# Substitutions in a nanobody against a Moranbacteria RNA-binding protein

The target is an RNA-binding protein from Candidatus Moranbacteria, or possibly one domain of it.

Target sequence: MRTLKELLPKKNHPRAEALDEKTVFHIAKRIIVEEYGVRGGENIIPVLYRDKKLFLSPRSSLWASEILLQRESLCKRINGTLGTEAVQEIKMSRQ

Starting nanobody, numbered sequentially along the chain: DVQLVESGGGLVQAGGSLRLSCAASGFISGVLWEYWGRQAPGKGREWVSDITGDGGSTYYASSVKGRFTISRDNAKNTLYLQMNNLKPEDTALYYCVKVEDRGRGAATVWGQGTQVTVSS

Computed backbone of the complex, before any changes:
């Protein structure tokens, strides 16, 4: 069912700001590989994106420590590439 | 070494279309992904679209989604950007980038860019 609001100039759905998980994961991986090389991309895996939180799974404690050190910088670079504040927080997750 | 050469830019009226090409010379091994970026006068670089090295996935900035299509012809080693329904705000230098696996890291190769100017 389509609402009458779809006929108005205001759609209320922020399409530009509602980025999907697939796109956020891809850009995050690109930023990680640009920063740490292919090895970084193999060792830091995006696993969930929900409520503007991006969950990364490091493959070792060394990579976990690197994420903790750099998480604000990673957020800034990911959002800078996307042109919107898509990621407000980076969290860690185990696989 | 590898060089990237873009072509297909030019002057076009709003609503028009252009197809950009990015041809690679030299051998490229282990392409991880390829992308288009653009830079308008006096502004920072803006991401436009990515394609994975295997061609299986494409991604678009929200400002161009639905209007632009990235593709690759592997036989010609050429990356394309089909741009439809062009707007004056699409005016920019468009450049292609390839990211390749060099064993111990990733290397980024940049083209010089091709100018797209959209008149109202």
């Amino acid at each position: 069912m389509r609402t009458l609001k779809e006929l108005l100039p205001k759609k209320n759905h922020p399409r530009a700001e509602a980025l999907d998980e697939k796109t956020v994961f891809h850009i995050a991986k690109r930023i990680i590989v640009e920063e740490y090389g292919v090895r970084g991309g193999e060792n830091i895996i995006p696993v969930l994106y929900r409520d503007k939180k991006l969950f990364l799974s490091p493959r070792s404690s060394l990579w976990a420590s690197e994420i903790l050190l750099q998480r604000e910088s990673l957020c800034k670079r990911i959002n800078g590439t996307l042109g919107t504040e898509a990621v407000q927080e980076i969290k860690m997750s185990r696989q | 070494d590898v060089q990237l050469v873009e072509s297909g830019g030019g002057l076009v009226q709003a609503g028009g279309s252009l197809r950009l090409s990015c041809a690679a010379s030299g051998f490229i091994s282990g392409v991880l992904w390829e992308y288009w970026g653009r830079q308008a006068p006096g502004k920072g670089r803006e991401w436009v679209s990515d394609i994975t090295g295997d061609g299986g996935s494409t991604y678009y900035a929200s400002s161009v989604k639905g209007r632009f299509t990235i593709s690759r012809d592997n036989a010609k080693n050429t990356l394309y950007l089909q741009m439809n329904n062009l707007k004056p705000e699409d005016t920019a230098l468009y450049y292609c980038v390839k990211v390749e696996d060099r064993g111990r890291g990733a290397a980024t190769v940049w083209g010089q860019g091709t100018q797209v100017t959209v008149s109202s």

All structures and binding effects described here are computed predictions, and none is an experimental measurement.

## Trial 1: Y35I

Y35I, in the binder's CDR1, is predicted to improve binding over the starting design. Tyr35 rests against target Arg30, and Ile35 does the same. The contact alone does not explain the gain, though a compact, β-branched side chain may fit better beside the arginine's aliphatic stem. This variant becomes the incumbent.

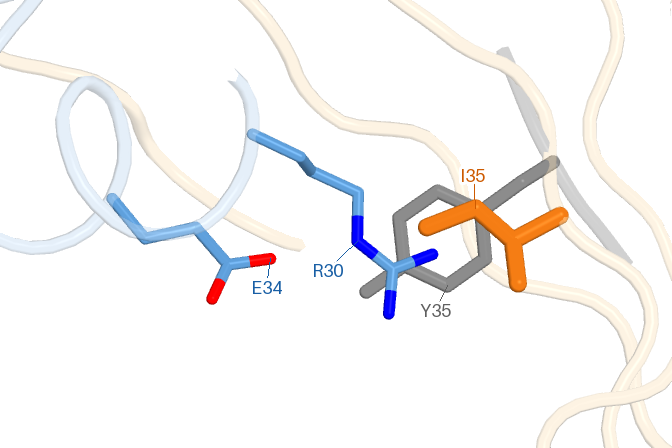
Y35I, with the old side chain in gray, the new one in orange, and target Arg30 and Glu34 in blue. In every panel, a dashed line is a polar contact in that particular model; the text follows the consensus of the predictions, so the two can differ.

## Trial 2: D50I

With D50I in CDR2, predicted affinity falls sharply. Binder Asp50 lies against target His26, hydrogen-bonds to it and forms a salt bridge with target Arg30. The variant has no reliable pose, probably because isoleucine offers neither a charge nor a hydrogen-bonding side chain. Asp50 stays.

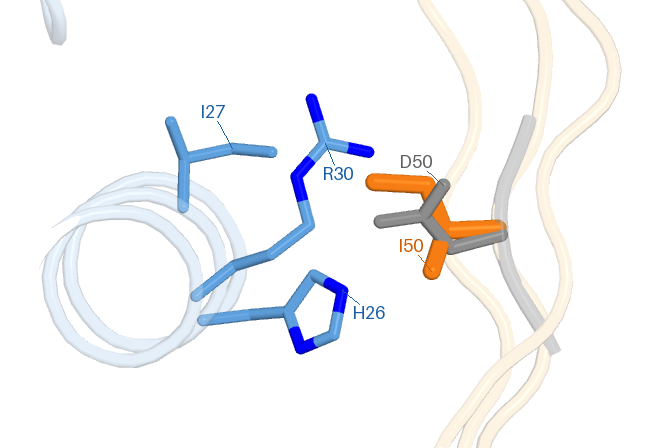
D50I overlaid on the incumbent's pose, with target His26, Ile27 and Arg30.

## Trial 3: D50L and G105S

Pairing D50L with G105S in CDR3 is expected to reduce affinity greatly. Leucine removes the carboxylate that engages target His26 and Arg30, while serine replaces a glycine that grazes target Gly37. The complex cannot be modelled with confidence, and the pair is dropped. Trial 2 makes the loss of Asp50 the likelier cause, but the effects are not separated.

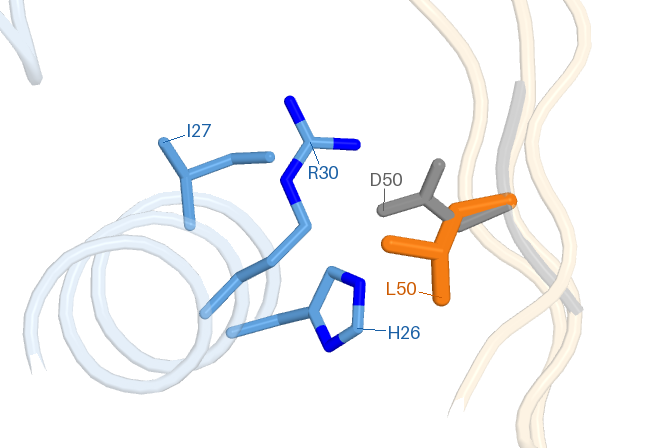
D50L superimposed on the incumbent's pose beside target His26, Ile27 and Arg30.

## Trial 4: T58P

The CDR2 substitution T58P is predicted to weaken binding severely. Thr58 only brushes target Lys22, so that contact hardly explains why the variant lacks a dependable pose. Proline removes a backbone NH and restricts the chain, which may distort the strand carrying binder Tyr59. The incumbent stands.

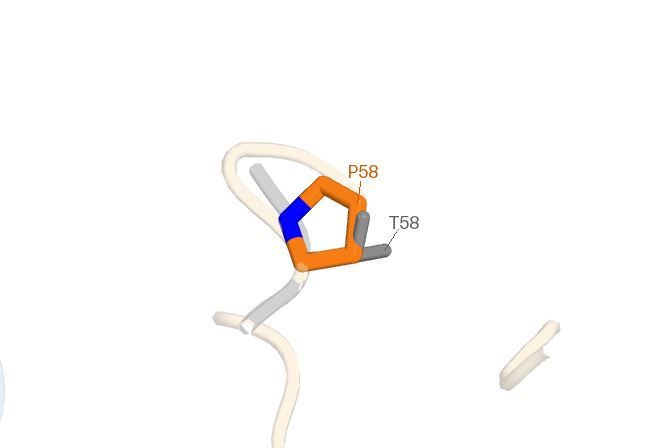
T58P laid onto the incumbent's pose, with no target residue near enough to draw.

## Trial 5: Y59E

The Y59E variant is predicted to bind far more weakly. In the incumbent, this CDR2 tyrosine leans on target Lys22 and His26; with glutamate, the binder's placement becomes uncertain. A negative charge might seem suited to a neighbouring lysine, but the broad aromatic surface appears to matter more. Tyr59 is kept.

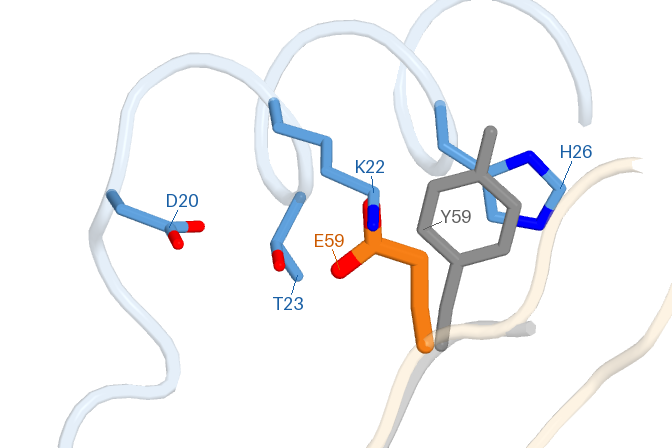
Y59E overlaid on the incumbent's pose, with target Asp20, Lys22, Thr23 and His26.

## Trial 6: D50W

D50W is predicted to impair binding badly. Tryptophan can in principle stack with histidine or arginine, yet no convincing pose emerges when it replaces the aspartate facing target His26 and Arg30. The lost salt bridge is a plausible cause, perhaps compounded by the ring's bulk. The substitution is discarded.

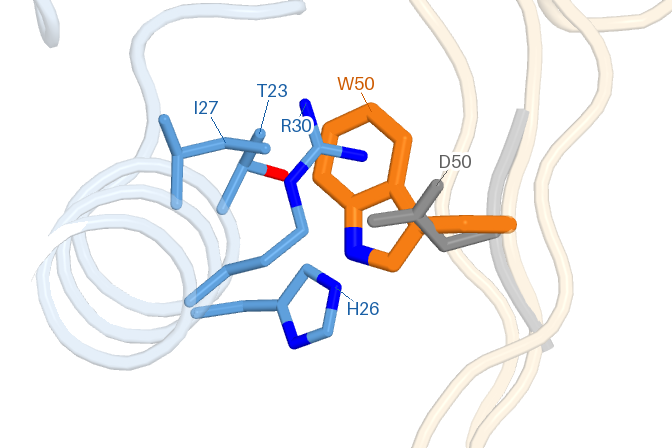
D50W placed on the incumbent's pose among target Thr23, His26, Ile27 and Arg30.

## Trial 7: S29F

Predicted affinity rises with S29F in CDR1. Neither serine nor phenylalanine holds a persistent contact with the target, so direct interactions do not explain the result. An effect on the loop's conformation is possible. The new incumbent carries Phe29 together with Ile35.

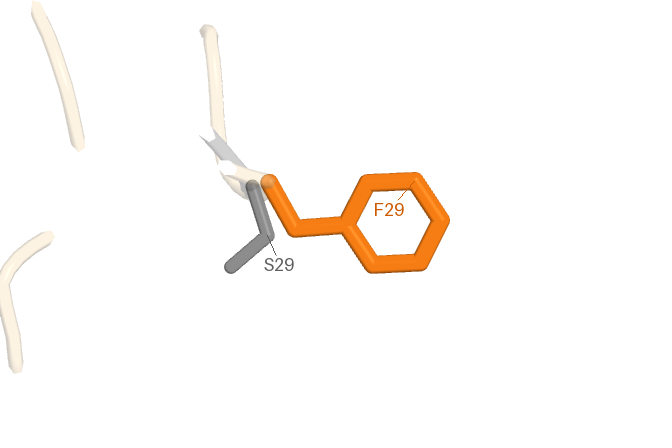
S29F, with no target residue within drawing distance.

## Trial 8: D50Q

D50Q is expected to reduce affinity by a wide margin. Glutamine can still form hydrogen bonds, but it is longer than aspartate and cannot make a salt bridge with target Arg30. No trustworthy pose results, which suggests that the site at target His26 and Arg30 needs aspartate's charge, its short reach or both. The incumbent is unchanged.

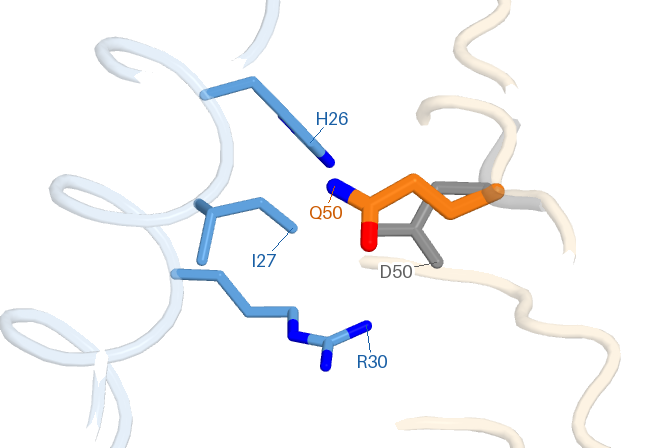
D50Q superimposed on the incumbent's pose, with target His26, Ile27 and Arg30.

## Trial 9: W33D and A106H

Together, W33D in CDR1 and A106H in CDR3 are predicted to weaken binding greatly. Binder Trp33 spreads across target His26, Lys29, Arg30 and Val33, whereas Ala106 just reaches target Val33 and Gly37. The variant cannot be placed reliably and is set aside. Losing the indole's broad cover of the helix is the more obvious suspect, although His106 may contribute.

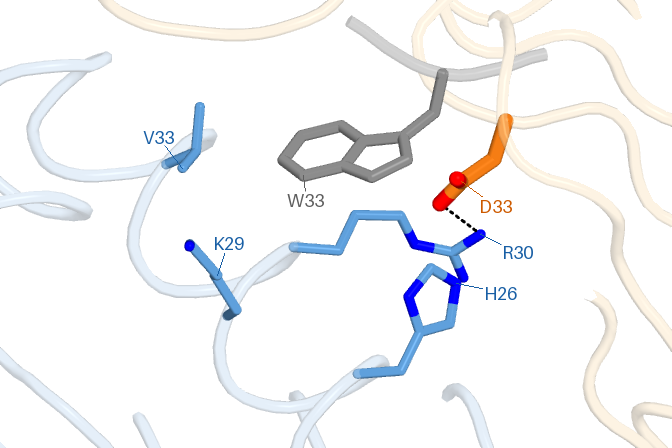
W33D with target His26, Lys29, Arg30 and Val33.

## Trial 10: L32W and T58D

Predicted affinity falls steeply when L32W in CDR1 accompanies T58D in CDR2. Trp32 sits against target Val38 as leucine does, and Asp58 keeps threonine's marginal contact with target Lys22 without forming a salt bridge. These similar contacts leave the loss unexplained, and neither substitution can be singled out. Both are dropped.

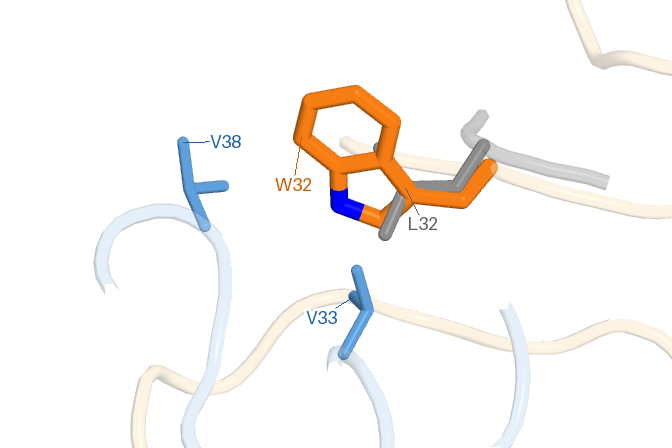
L32W beside target Val33 and Val38.

## Trial 11: I35L

With I35L, the nanobody is predicted to bind more weakly. Ile35 sits snugly against target Arg30, but leucine only skims it, and binder Trp33 loses its contact with target Lys29. Because the two side chains are isomers, the difference probably comes from shape, with branching near the backbone filling this space better. Ile35 stays.

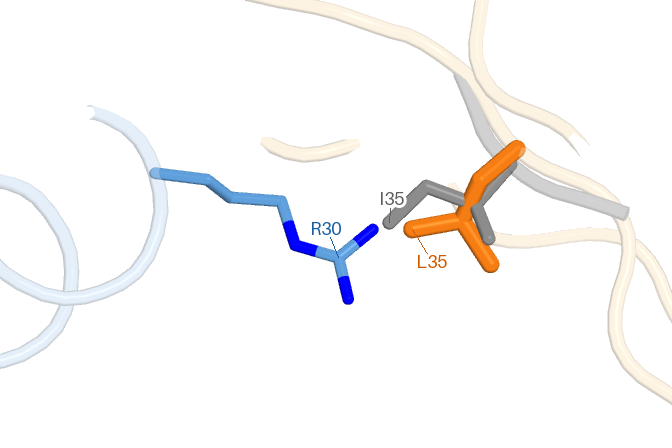
I35L next to target Arg30.

## Trial 12: I35Y and G105S

Combining I35Y with G105S is predicted to impair binding severely. Tyr35 still meets target Arg30, but binder Trp33 no longer reaches target Lys29. Binder position 105 has no lasting target contact as either glycine or serine. The reversal of trial 1 likely accounts for some of the loss, and serine's share is unresolved. Neither is adopted.

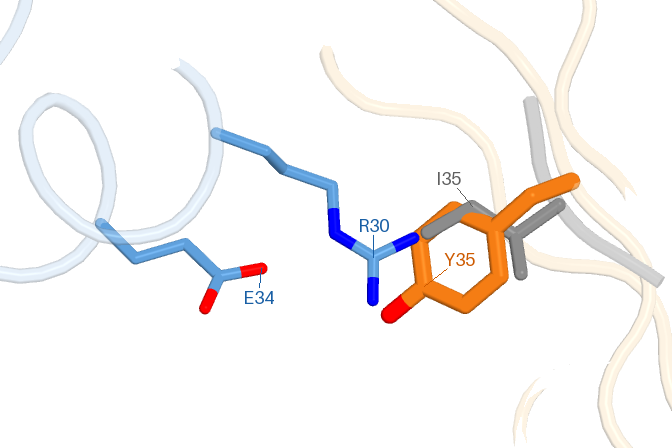
I35Y with target Arg30 and Glu34.

## Trial 13: A106L

A106L leaves predicted affinity about the same. Leucine turns alanine's glancing contact with target Val33 and Gly37 into firm nonpolar contact with Val33. However, the pose shifts and binder Trp33 parts from target Lys29, so gain and loss may cancel. The incumbent keeps Ala106.

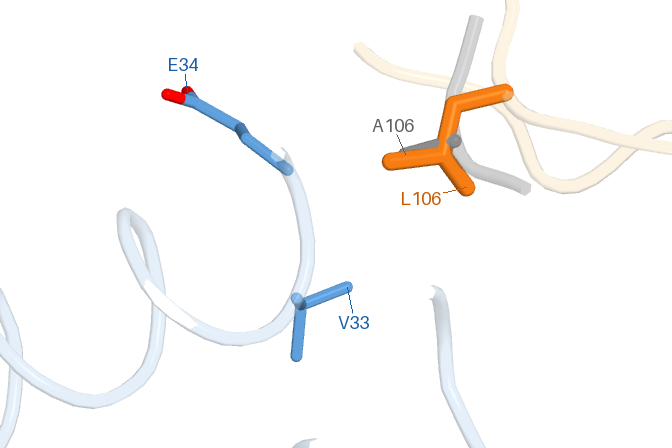
A106L near target Val33 and Glu34.

## Trial 14: I35Y and T108S

I35Y with the CDR3 substitution T108S is expected to reduce affinity. Tyr35 maintains the contact with target Arg30, while binder Trp33 loses target His26 and Lys29. Neither Thr108 nor Ser108 engages the target consistently. The result fits a preference for Ile35, though T108S is not tested separately, and the incumbent holds.

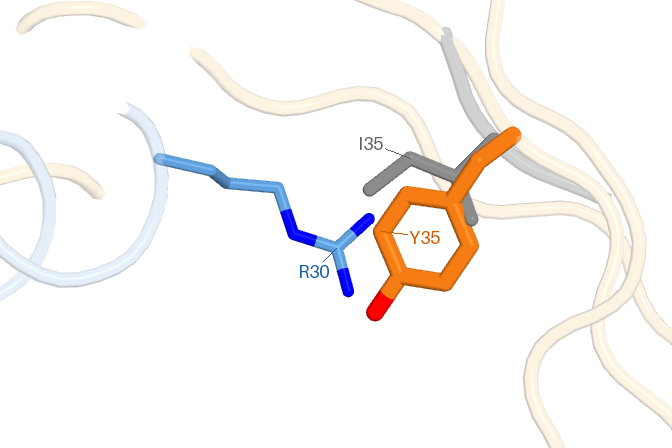
I35Y beside target Arg30.

## Trial 15: I35M and G105S

The variant carrying I35M and G105S is predicted to bind much more weakly. Methionine, like isoleucine, lies against target Arg30, and binder position 105 still lacks a stable target contact, but Trp33 loses target Lys29. Flexible methionine may support its neighbours less well, or the CDR3 loop may need glycine's backbone freedom. The trial cannot distinguish these explanations, and the pair is rejected.

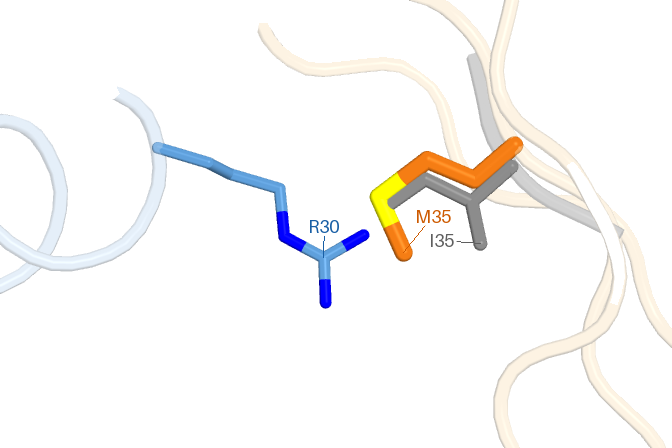
I35M alongside target Arg30.

## Trial 16: G30N and A106L

G30N in CDR1, combined with A106L, is predicted to strengthen binding. Leu106 settles against target Val33, which alanine only grazes, and binder Thr58 gains a backbone hydrogen bond to target Lys22. Meanwhile, binder Leu32 and Trp33 lose their contacts with target Val38 and Lys29, respectively.

Neither Gly30 nor Asn30 in the binder holds a regular target contact. Since A106L alone is neutral, Asn30 seems to help indirectly, by itself or in concert with Leu106. Both substitutions join the incumbent.

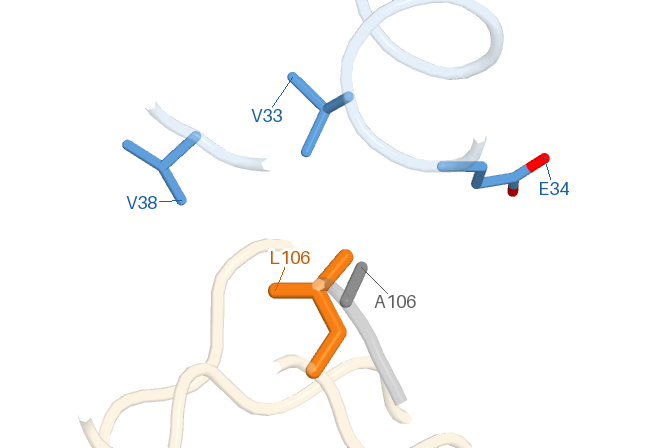
A106L with target Val33, Glu34 and Val38.

## Trial 17: I35Y and L106A

When I35Y and L106A restore two starting residues, predicted affinity falls a long way. Tyr35 remains against target Arg30, but Ala106 trades leucine's close fit on target Val33 for faint contacts with Val33, Gly37 and Val38. Binder Tyr59 picks up target Thr23, while the backbone hydrogen bond from Thr58 to target Lys22 disappears. Both reversions may contribute, and neither is kept.

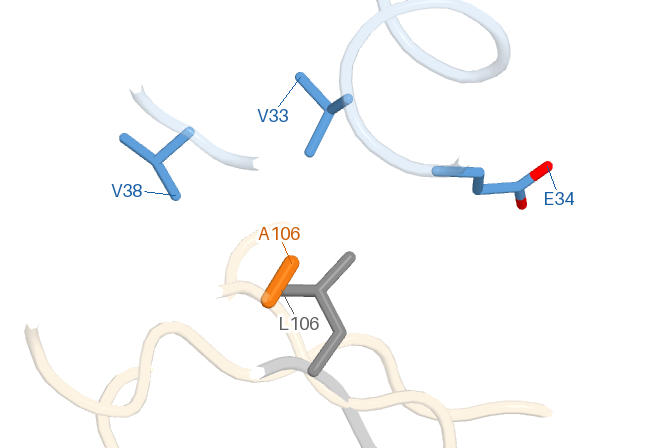
L106A near target Val33, Glu34 and Val38.

## Trial 18: I35Y

On its own, I35Y is predicted to weaken binding. The contact with target Arg30 persists, and again binder Tyr59 gains target Thr23 as Thr58 loses its hydrogen bond to target Lys22. Tyrosine is thus enough to cause that rearrangement, perhaps by altering how the binder sits. The loss is smaller than in trial 17, which suggests that Leu106 helps, at least in this background. Ile35 is retained.

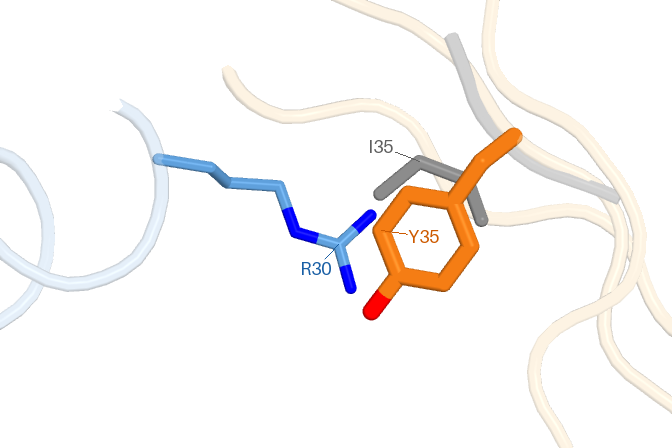
I35Y and target Arg30.

## Trial 19: D54Y

D54Y in CDR2 is expected to reduce affinity sharply. Binder Asp54 has no persistent contact with the target, yet the tyrosine variant cannot be placed with confidence, so the contacts do not account for the loss. Aspartate often stabilizes tight turns, and a bulky ring here may disturb the loop between binder Asp50 and Tyr59. The incumbent keeps Asp54.

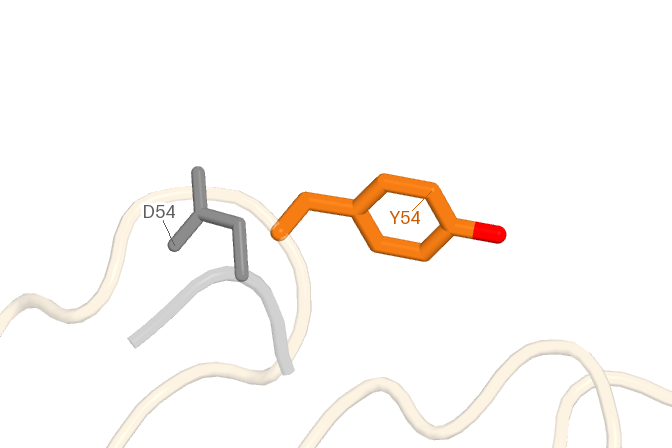
D54Y overlaid on the incumbent's pose, with no target residue close enough to show.

## The final design

The best design is the incumbent from trial 16, carrying S29F, G30N, Y35I and A106L. It is predicted to bind far more tightly than the starting nanobody, and its interface is modelled with moderate confidence.

Final sequence: DVQLVESGGGLVQAGGSLRLSCAASGFIFNVLWEIWGRQAPGKGREWVSDITGDGGSTYYASSVKGRFTISRDNAKNTLYLQMNNLKPEDTALYYCVKVEDRGRGLATVWGQGTQVTVSS

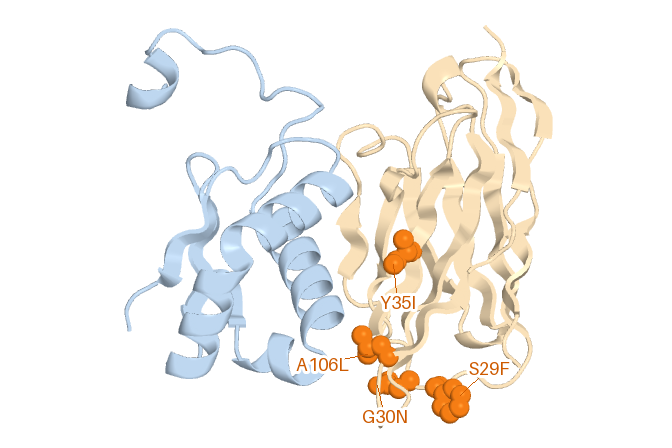
The whole final complex, with the target in pale blue, the binder in pale orange and the side chains that differ from the start as orange spheres.

## What this target wants from a binder

The predictions favor a binder that covers the target's helical face from Lys22 to Val33, with a short acidic side chain surrounded by aromatic and aliphatic ones. Binder Asp50 supplies that acid, pairing with target His26 and Arg30. Around it, binder Trp33 covers target Arg30 and Val33, and binder Tyr59 lies against target Lys22 and His26. Position 35 does best with β-branched isoleucine among the residues tried.

Toward the edges, the favored design places binder Leu106 on target Val33 and links binder Thr58 to target Lys22 by a backbone hydrogen bond. Phe29, and Asn30 in company with Leu106, are expected to enhance affinity without steady target contacts of their own. The framework also takes part, although these positions are never varied: Trp47 meets target Thr23, Ile27 and Thr81, Ser62 rests on target Glu17, and Lys65 forms a salt bridge with target Asp20.

The predictions argue against hydrophobic or neutral polar replacements for binder Asp50, glutamate at 59, proline at 58, tyrosine at 54, and leucine or tyrosine at 35. W33D, A106H, L32W, T58D, I35M, G105S and T108S appear only in unfavorable pairs, so the case against each is less certain.